Fitting a minibinder to a helical face of a Halomonas DinB protein

The chemical problem at this site is that greasy and charged groups lie side by side. Leucines, a tryptophan and a histidine share a largely helical surface with acids, bases and glutamines, so a binder must cover the hydrophobic parts without stranding a charge. Our target is a DinB family protein from Halomonas, and our 66-residue minibinder meets it with two helices.

The target sequence: MAINDKALALEALIEESLHPLAQLRQFLNSLSSHHYQEVLGERKMHTLGKHVRHIIDHYDALLDKDISSFPASLNYENRKRDVALEQSPPLAVEHLRWIECGLQALKQGSASSHLSLTYPDDPTTLTLDSSLERELAFLTSHTIHHMALIGLLAESLGLRVPETFGVHPCTLRHWQRESLETSARSA

The starting binder: NEIKEKFKEILKALRKKYRELFKMSEEFIENGNLEEAEALIKKLREVAELFEKVEEMMKEAEKKEQ

Folding the sequences together gives this model.
């Protein structure tokens, strides 16, 4: 059986997304609702729950895109801002599991990777060309960014956070390969 | 093929069921009915587990066609 380079790239990007989501889910398993909802930061505008909900909203947008249209339409700005997800670690844990299931299901799809990214600015809408692969890469970085903030906030509450929490999978793989100085392809 | 389409119909139904249970869970949590929400969250897990099983069955069916 022959596997083309695009299918391999998609599978690798999905696995990159799954790792930090599993870390986040495991962190939340031991987290009290009180800590999850505690208002933090110098401006008192942060909770752990808000950052988790923000991550979830973005993956929901990707997974709930209308794949019957061509190209499928993706809109990160049309978010529900779900209060229950900001209140309940158990709900967030189960929904993260569901997101992971949805990402695994993408490995089996033969759907076009081409996406139309919309940016609503009522009454106008900006439309950008994108791809499933590009959006998955963005969401991994977006998730890692929010997990780094979650980690810092959790430590300010006296909670223990794993050393690798909020570390980009690319960085972890780089350490494993011993070839730290040869990975300058984006330059 | 017809077998893959049948699995896809089942997966679609499971996604619909998940969304219904999730919305109910949200409402109970927001209203402070945490025991009821816990029961629904357990059902969310059960739906996700069944979804994974159906996905595995569909994947095995694809391999046999090759």
């Amino acid at each position: 059986m022959a596997i083309n380079d695009k299918a391999l790239a998609l599978e690798a990007l999905i696995e990159e997304s799954l790792h930090p989501l599993a870390q986040l889910r495991q962190f939340l398993n031991s987290l009290s609702s009180h800590h999850y909802q505690e208002v933090l930061g110098e401006r008192k505008m942060h909770t752990l729950g808000k950052h988790v909900r923000h991550i979830i909203d973005h993956y929901d947008a990707l997974l709930d895109k209308d794949i019957s249209s061509f190209p499928a339409s993706l809109n990160y700005e049309n978010r529900k801002r779900d209060v229950a997800l900001e209140q309940s670690p158990p709900l967030a844990v189960e929904h993260l599991r569901w997101i992971e299931c949805g990402l695994q299901a993408l490995k089996q799809g033969s759907a076009s990777s081409h996406l139309s990214l919309t940016y609503p600015d009522d009454p106008t809408t900006l439309t950008l060309d994108s791809s499933l692969e590009r959006e998955l890469a963005f969401l991994t970085s977006h998730t890692i960014h929010h997990m780094a903030l979650i980690g810092l906030l959790a430590e300010s509450l006296g909670l223990r956070v794993p050393e690798t929490f909020g570390v980009h999978p690319c960085t972890l793989r780089h350490w494993q390969r011993e070839s730290l100085e040869t990975s300058a392809r984006s330059a | 093929n017809e077998i893959k389409e049948k699995f896809k119909e089942i997966l679609k139904a499971l996604r619909k069921k998940y969304r219904e249970l999730f919305k109910m869970s949200e409402e109970f949590i927001e209203n402070g009915n945490l025991e009821e929400a816990e029961a629904l969250i357990k059902k969310l897990r059960e739906v996700a587990e069944l979804f994974e099983k159906v996905e595995e069955m569909m994947k095995e069916a694809e391999k046999k066609e090759q």

Every structure and binding effect here comes from prediction, not measurement. A script chooses replacements in the binder, and we compare each candidate with the best design so far, the incumbent.

1. Binding-wise, the Y18E variant is predicted to be severely impaired. On the binder's first helix, Y18 hydrogen-bonds to target H95 and lies against H95 and W98. With glutamate there, no reliable complex emerges, probably because a small acid cannot cover those rings.

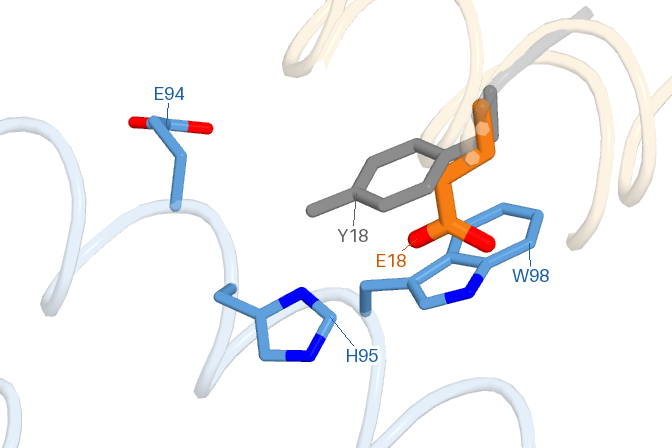
Y18E overlaid on the incumbent's pose near target E94, H95 and W98, with the old side chain gray, the new orange and target residues blue. These views use one predicted model apiece and draw its polar contacts as dashes; some don't hold up in repeat predictions, and the text doesn't count them.

2. Grafting R45L, E52D and E55V onto the incumbent greatly loosens its predicted grip. These second-helix positions supply salt bridges to target E94 and R97 and a hydrogen bond to Q108. Leucine and valine cannot make such bonds and aspartate has less reach, but the pose is uncertain and we cannot apportion blame.

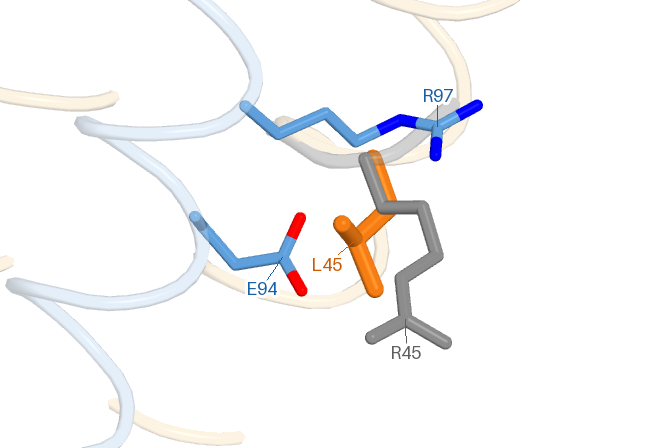
R45L overlaid on the incumbent's pose near target E94 and R97.

3. We evaluate I29V, E30K and I41R together, and the computed call is strongly unfavorable. Binder I29 and I41 flank target L91, while E30 sits near the acidic D82. No convincing pose remains. Arginine may suit the hydrophobic patch poorly, though nothing here isolates it.

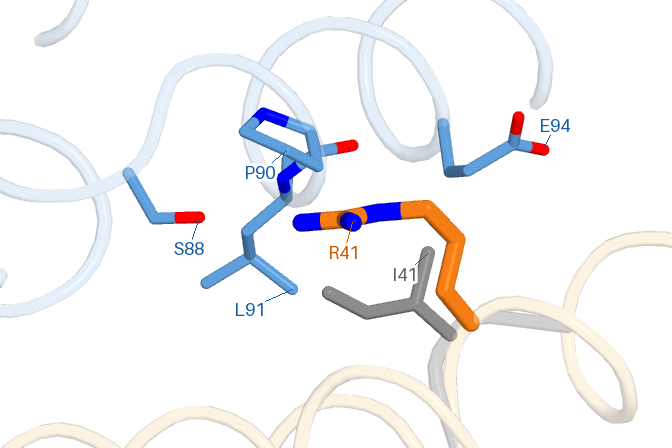
I41R overlaid on the incumbent's pose near target P90, L91 and E94.

4. With Y18V, I41M and A48V in place, the binder is expected to bind much worse. Valine removes the ring beside target H95, methionine reshapes the contact with P90 and L91, and a second valine adds bulk beside W98. Any of these could explain why the model cannot settle on a complex.

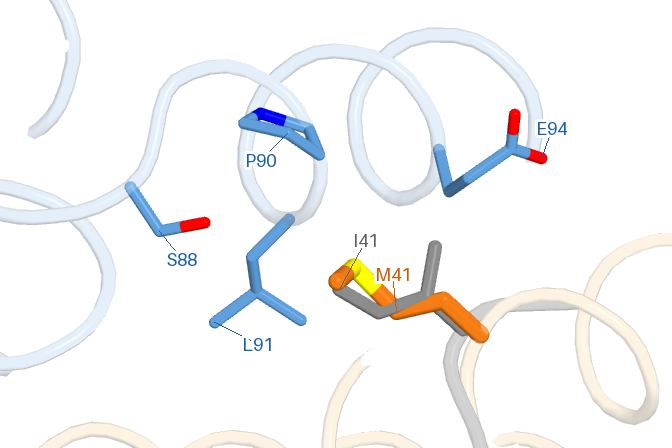
I41M overlaid on the incumbent's pose near target P90, L91 and E94.

5. Binding-wise, the variant with R15I, F22L and I41Y is predicted to be badly impaired. Binder R15 rests on target W98, F22 covers L85, L91 and H95, and I41 also meets L91. Shrinking one side chain around L91 while enlarging another may spoil the fit, but we have no dependable pose to inspect.

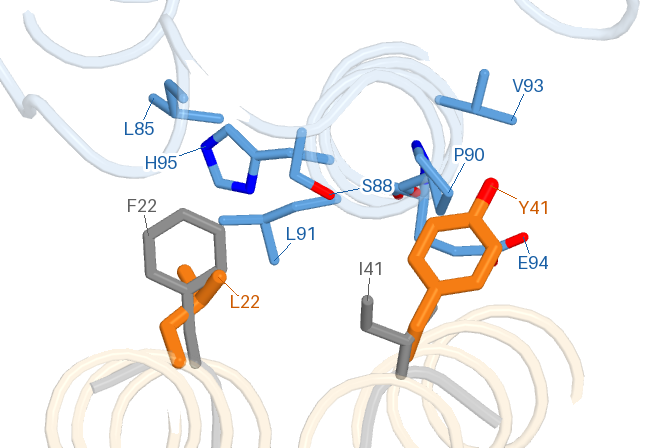
I41Y and F22L overlaid on the incumbent's pose near target L85, P90, L91 and H95.

6. Grafting on R15E, E55T and M58S sharply weakens the modelled grip. Binder E15 still touches target W98 but sits near D64, a like charge. T55 keeps contact with A105 and Q108 without the hydrogen bond, and position 58 stays marginal. Repulsion and the lost bond may outweigh new salt bridges from binder R19 to D64 and binder E49 to R97.

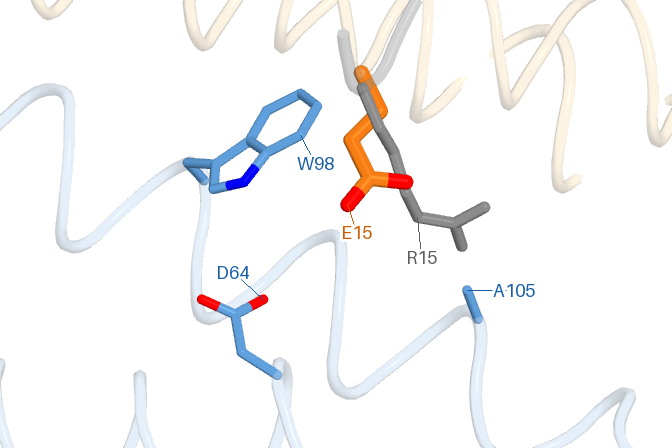
R15E with target D64, W98 and A105.

7. For L44N alone, the predicted call is strongly unfavorable. Binder L44 only grazes target L91, so direct contacts hardly explain why the pose becomes unreliable. Perhaps leucine supports the packing of the binder's own helices, a job that polar asparagine does poorly.

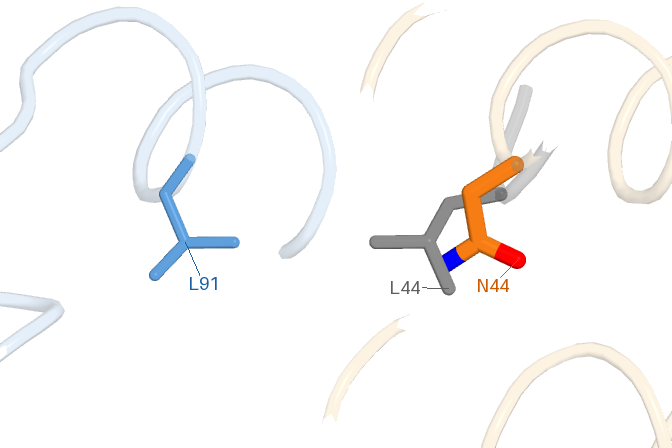
L44N with target L91.

8. Carrying R15A, E62D and Q66R, the binder is expected to bind far worse. Alanine gives up the long side chain against target W98, whereas E62 only brushes Q108 and Q66 has no lasting contact. That makes position 15 the natural suspect, although the edits are confounded and the complex is unresolved.

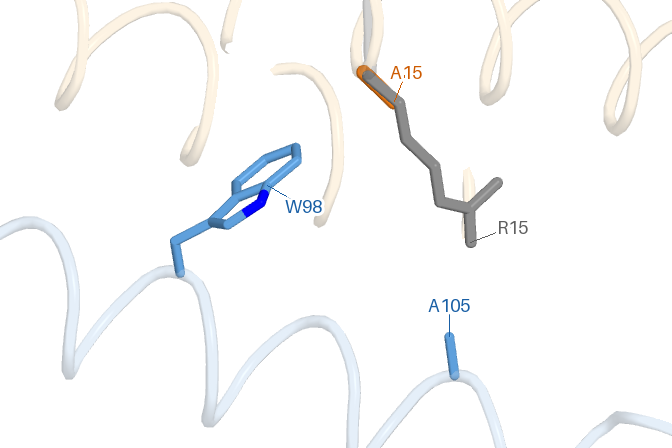
R15A overlaid on the incumbent's pose near target W98 and A105.

9. Binding-wise, the F22W, V47F and A48N variant is predicted to be heavily impaired. W22 keeps the old contacts and reaches target D82, F47 finds no stable partner, and N48 trades W98 for R97 and hydrogen bonds to E94. Binder Y18, I41 and E55 lose packing against H95, E94 and A105, respectively. The added bulk may be shifting the interface.

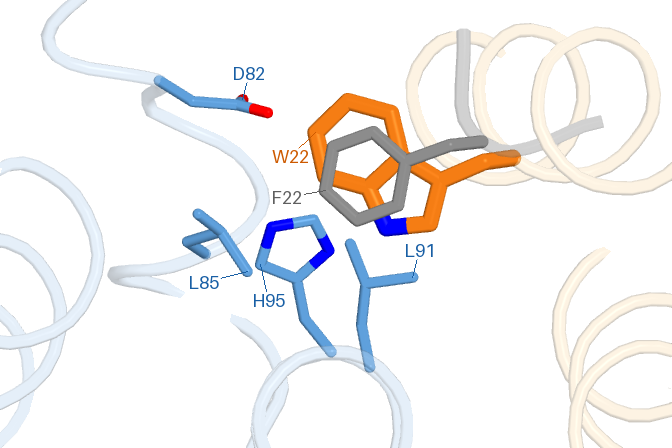
F22W with target D82, L85, L91 and H95.

10. Grafting I29F onto the incumbent greatly loosens its computed grip. Binder I29 nestles among target A84, Q87, S88 and L91. Phenylalanine leaves no credible pose, suggesting too little room for a ring.

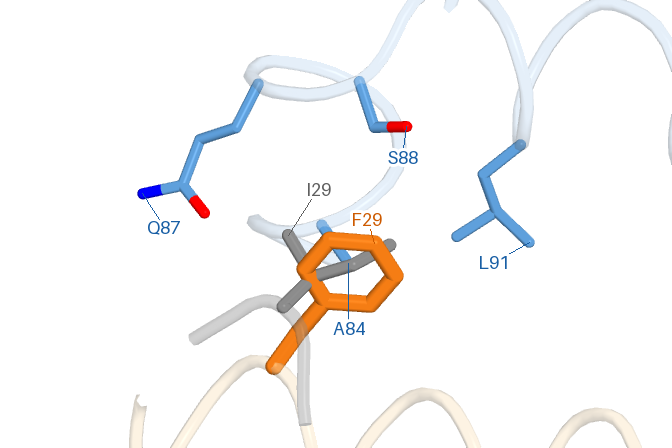
I29F with target A84, Q87, S88 and L91.

11. When we evaluate F22Y, the predicted call is about neutral, and the incumbent stays. Y22 keeps target L91 and H95, loses L85 and hydrogen-bonds to H95. Binder Y18 leaves H95 for a hydrogen bond to the E94 backbone, and binder E55 loses A105. Gains and losses appear to cancel.

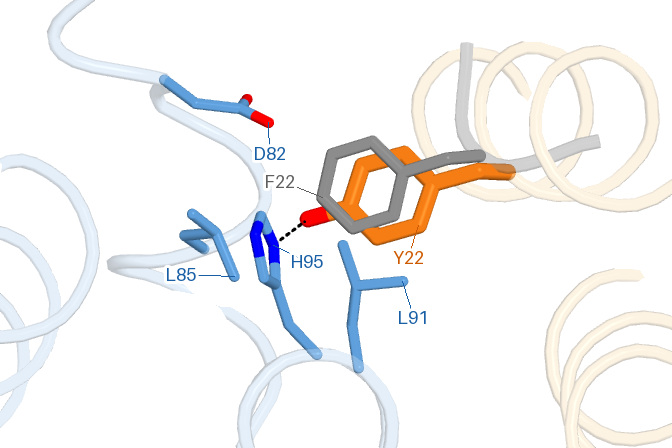
F22Y with target D82, L85, L91 and H95.

12. With I29V in place, the binder is expected to bind better, and this becomes the incumbent. Valine keeps target A84 and S88 but gives up Q87 and L91, so the contacts alone do not explain the gain. Together with I29F, it suggests a tight spot that prefers a smaller group. It also points to E30K, I41R or the combination as the trouble in candidate 3.

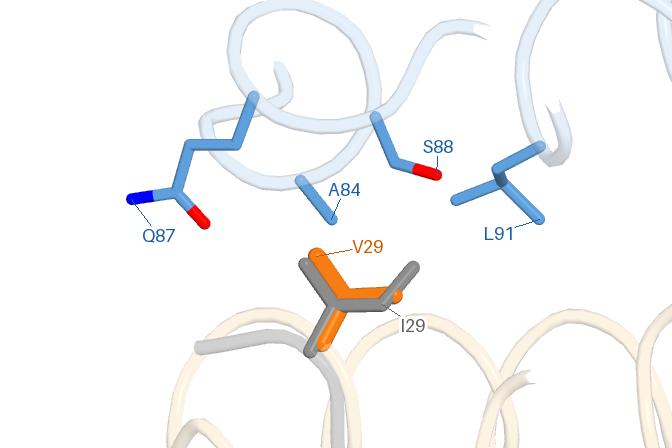
I29V with target A84, Q87, S88 and L91.

13. Binding-wise, the Y18V variant is predicted to be severely impaired. Valine can neither hydrogen-bond to target H95 nor span H95 and W98, and no trustworthy pose forms. Since an acid and a small hydrophobe both fare poorly, tyrosine's ring and reach probably matter.

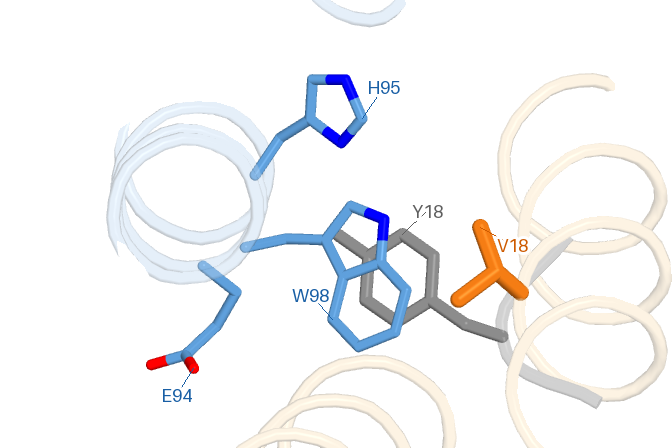
Y18V overlaid on the incumbent's pose near target E94, H95 and W98.

14. Grafting on E26S, E55N and E62R improves the predicted grip, and all three carry forward. Serine gives up a salt bridge to target K80 but turns a like-charge encounter with D82 into a hydrogen bond. N55 keeps A105. Where E62 was peripheral, R62 lies along Q108 and hydrogen-bonds to its side chain and backbone. Binder F22 gains D82 and M58 gains Q108, though binder R45 now nears the like-charged R97. Both ends of the interface plausibly contribute, but we cannot divide the credit.

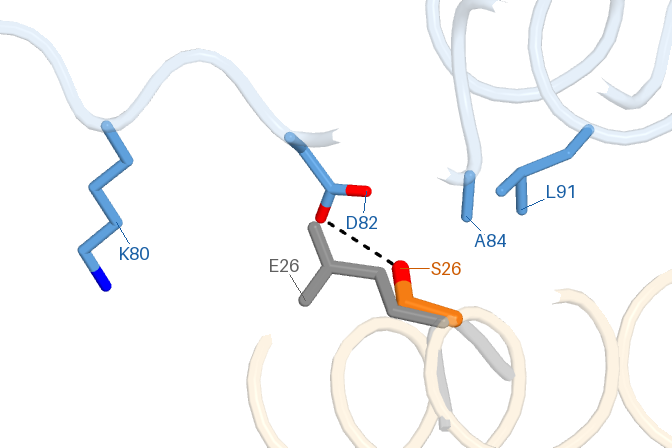
E26S with target K80, D82, A84 and L91.

15. For F22H, F51P and N55L together, the computed call is unfavorable. H22 keeps target L85, L91 and H95 and hydrogen-bonds to D82, while L55 keeps A105. P51 retains W98 but loses C101 and A105, and proline tends to disrupt helices. Binder R45 also loses its salt bridge to E94. New contacts from binder L11 and R15 around target I67 apparently do not compensate.

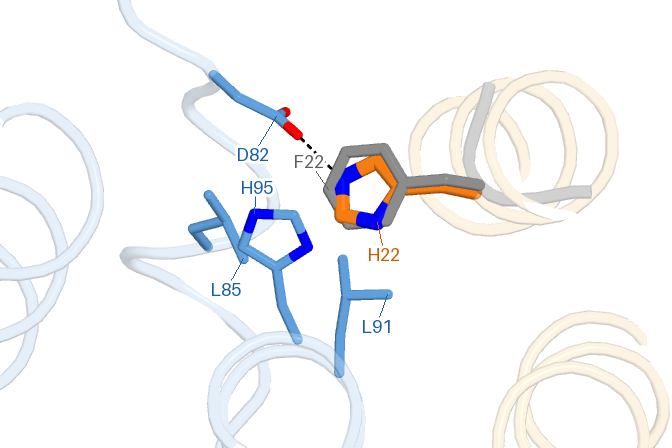
F22H with target D82, L85, L91 and H95.

16. With S25W, A48Q and K59S in place, the binder is expected to bind much worse. Binder S25 skims target L91, A48 fits against R97 and W98, and K59 touches Q108. Two small residues grow considerably, so crowding is plausible, but without a firm pose that remains an inference.

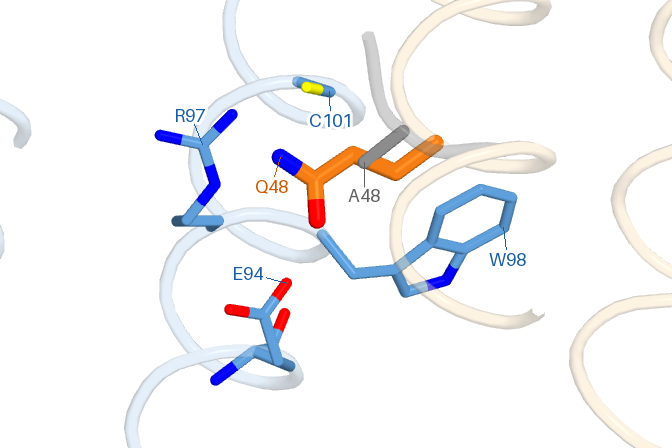
A48Q overlaid on the incumbent's pose near target E94, R97, W98 and C101.

The best design overall is candidate 14, carrying E26S, I29V, E55N and E62R. Its interface is modelled with confidence, and it is predicted to bind far better than the start.

The final binder: NEIKEKFKEILKALRKKYRELFKMSSEFVENGNLEEAEALIKKLREVAELFEKVNEMMKEARKKEQ

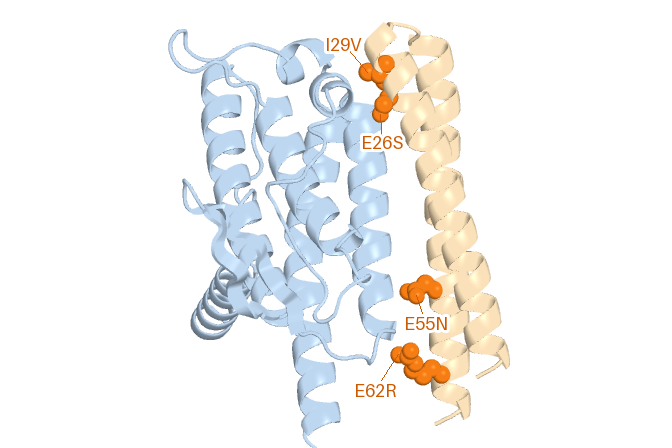
The final complex, with the target pale blue, the binder pale orange and side chains that differ from the start as orange spheres.

So what does this target want? The predictions favor an aromatic center: binder Y18 against target H95 and W98, and phenylalanine, or about equally tyrosine, at 22 over L91. They favor a compact valine at 29 beside target A84 and S88, and keeping the hydrophobic L44.

Evidence from grouped replacements is less direct. It supports keeping binder R15, a small A48 and F51 around target W98, I41 against P90 and L91, and R45 paired with E94. At the edges, the favored combination is serine at 26 for target D82, asparagine at 55 by A105 and arginine at 62 for Q108.

The predictions argue against losing the ring at binder position 18, adding one at 29 or putting asparagine at 44. More tentatively, they discourage acids facing target D64 or D82, bulk at binder positions 25 and 48, and proline in the second helix.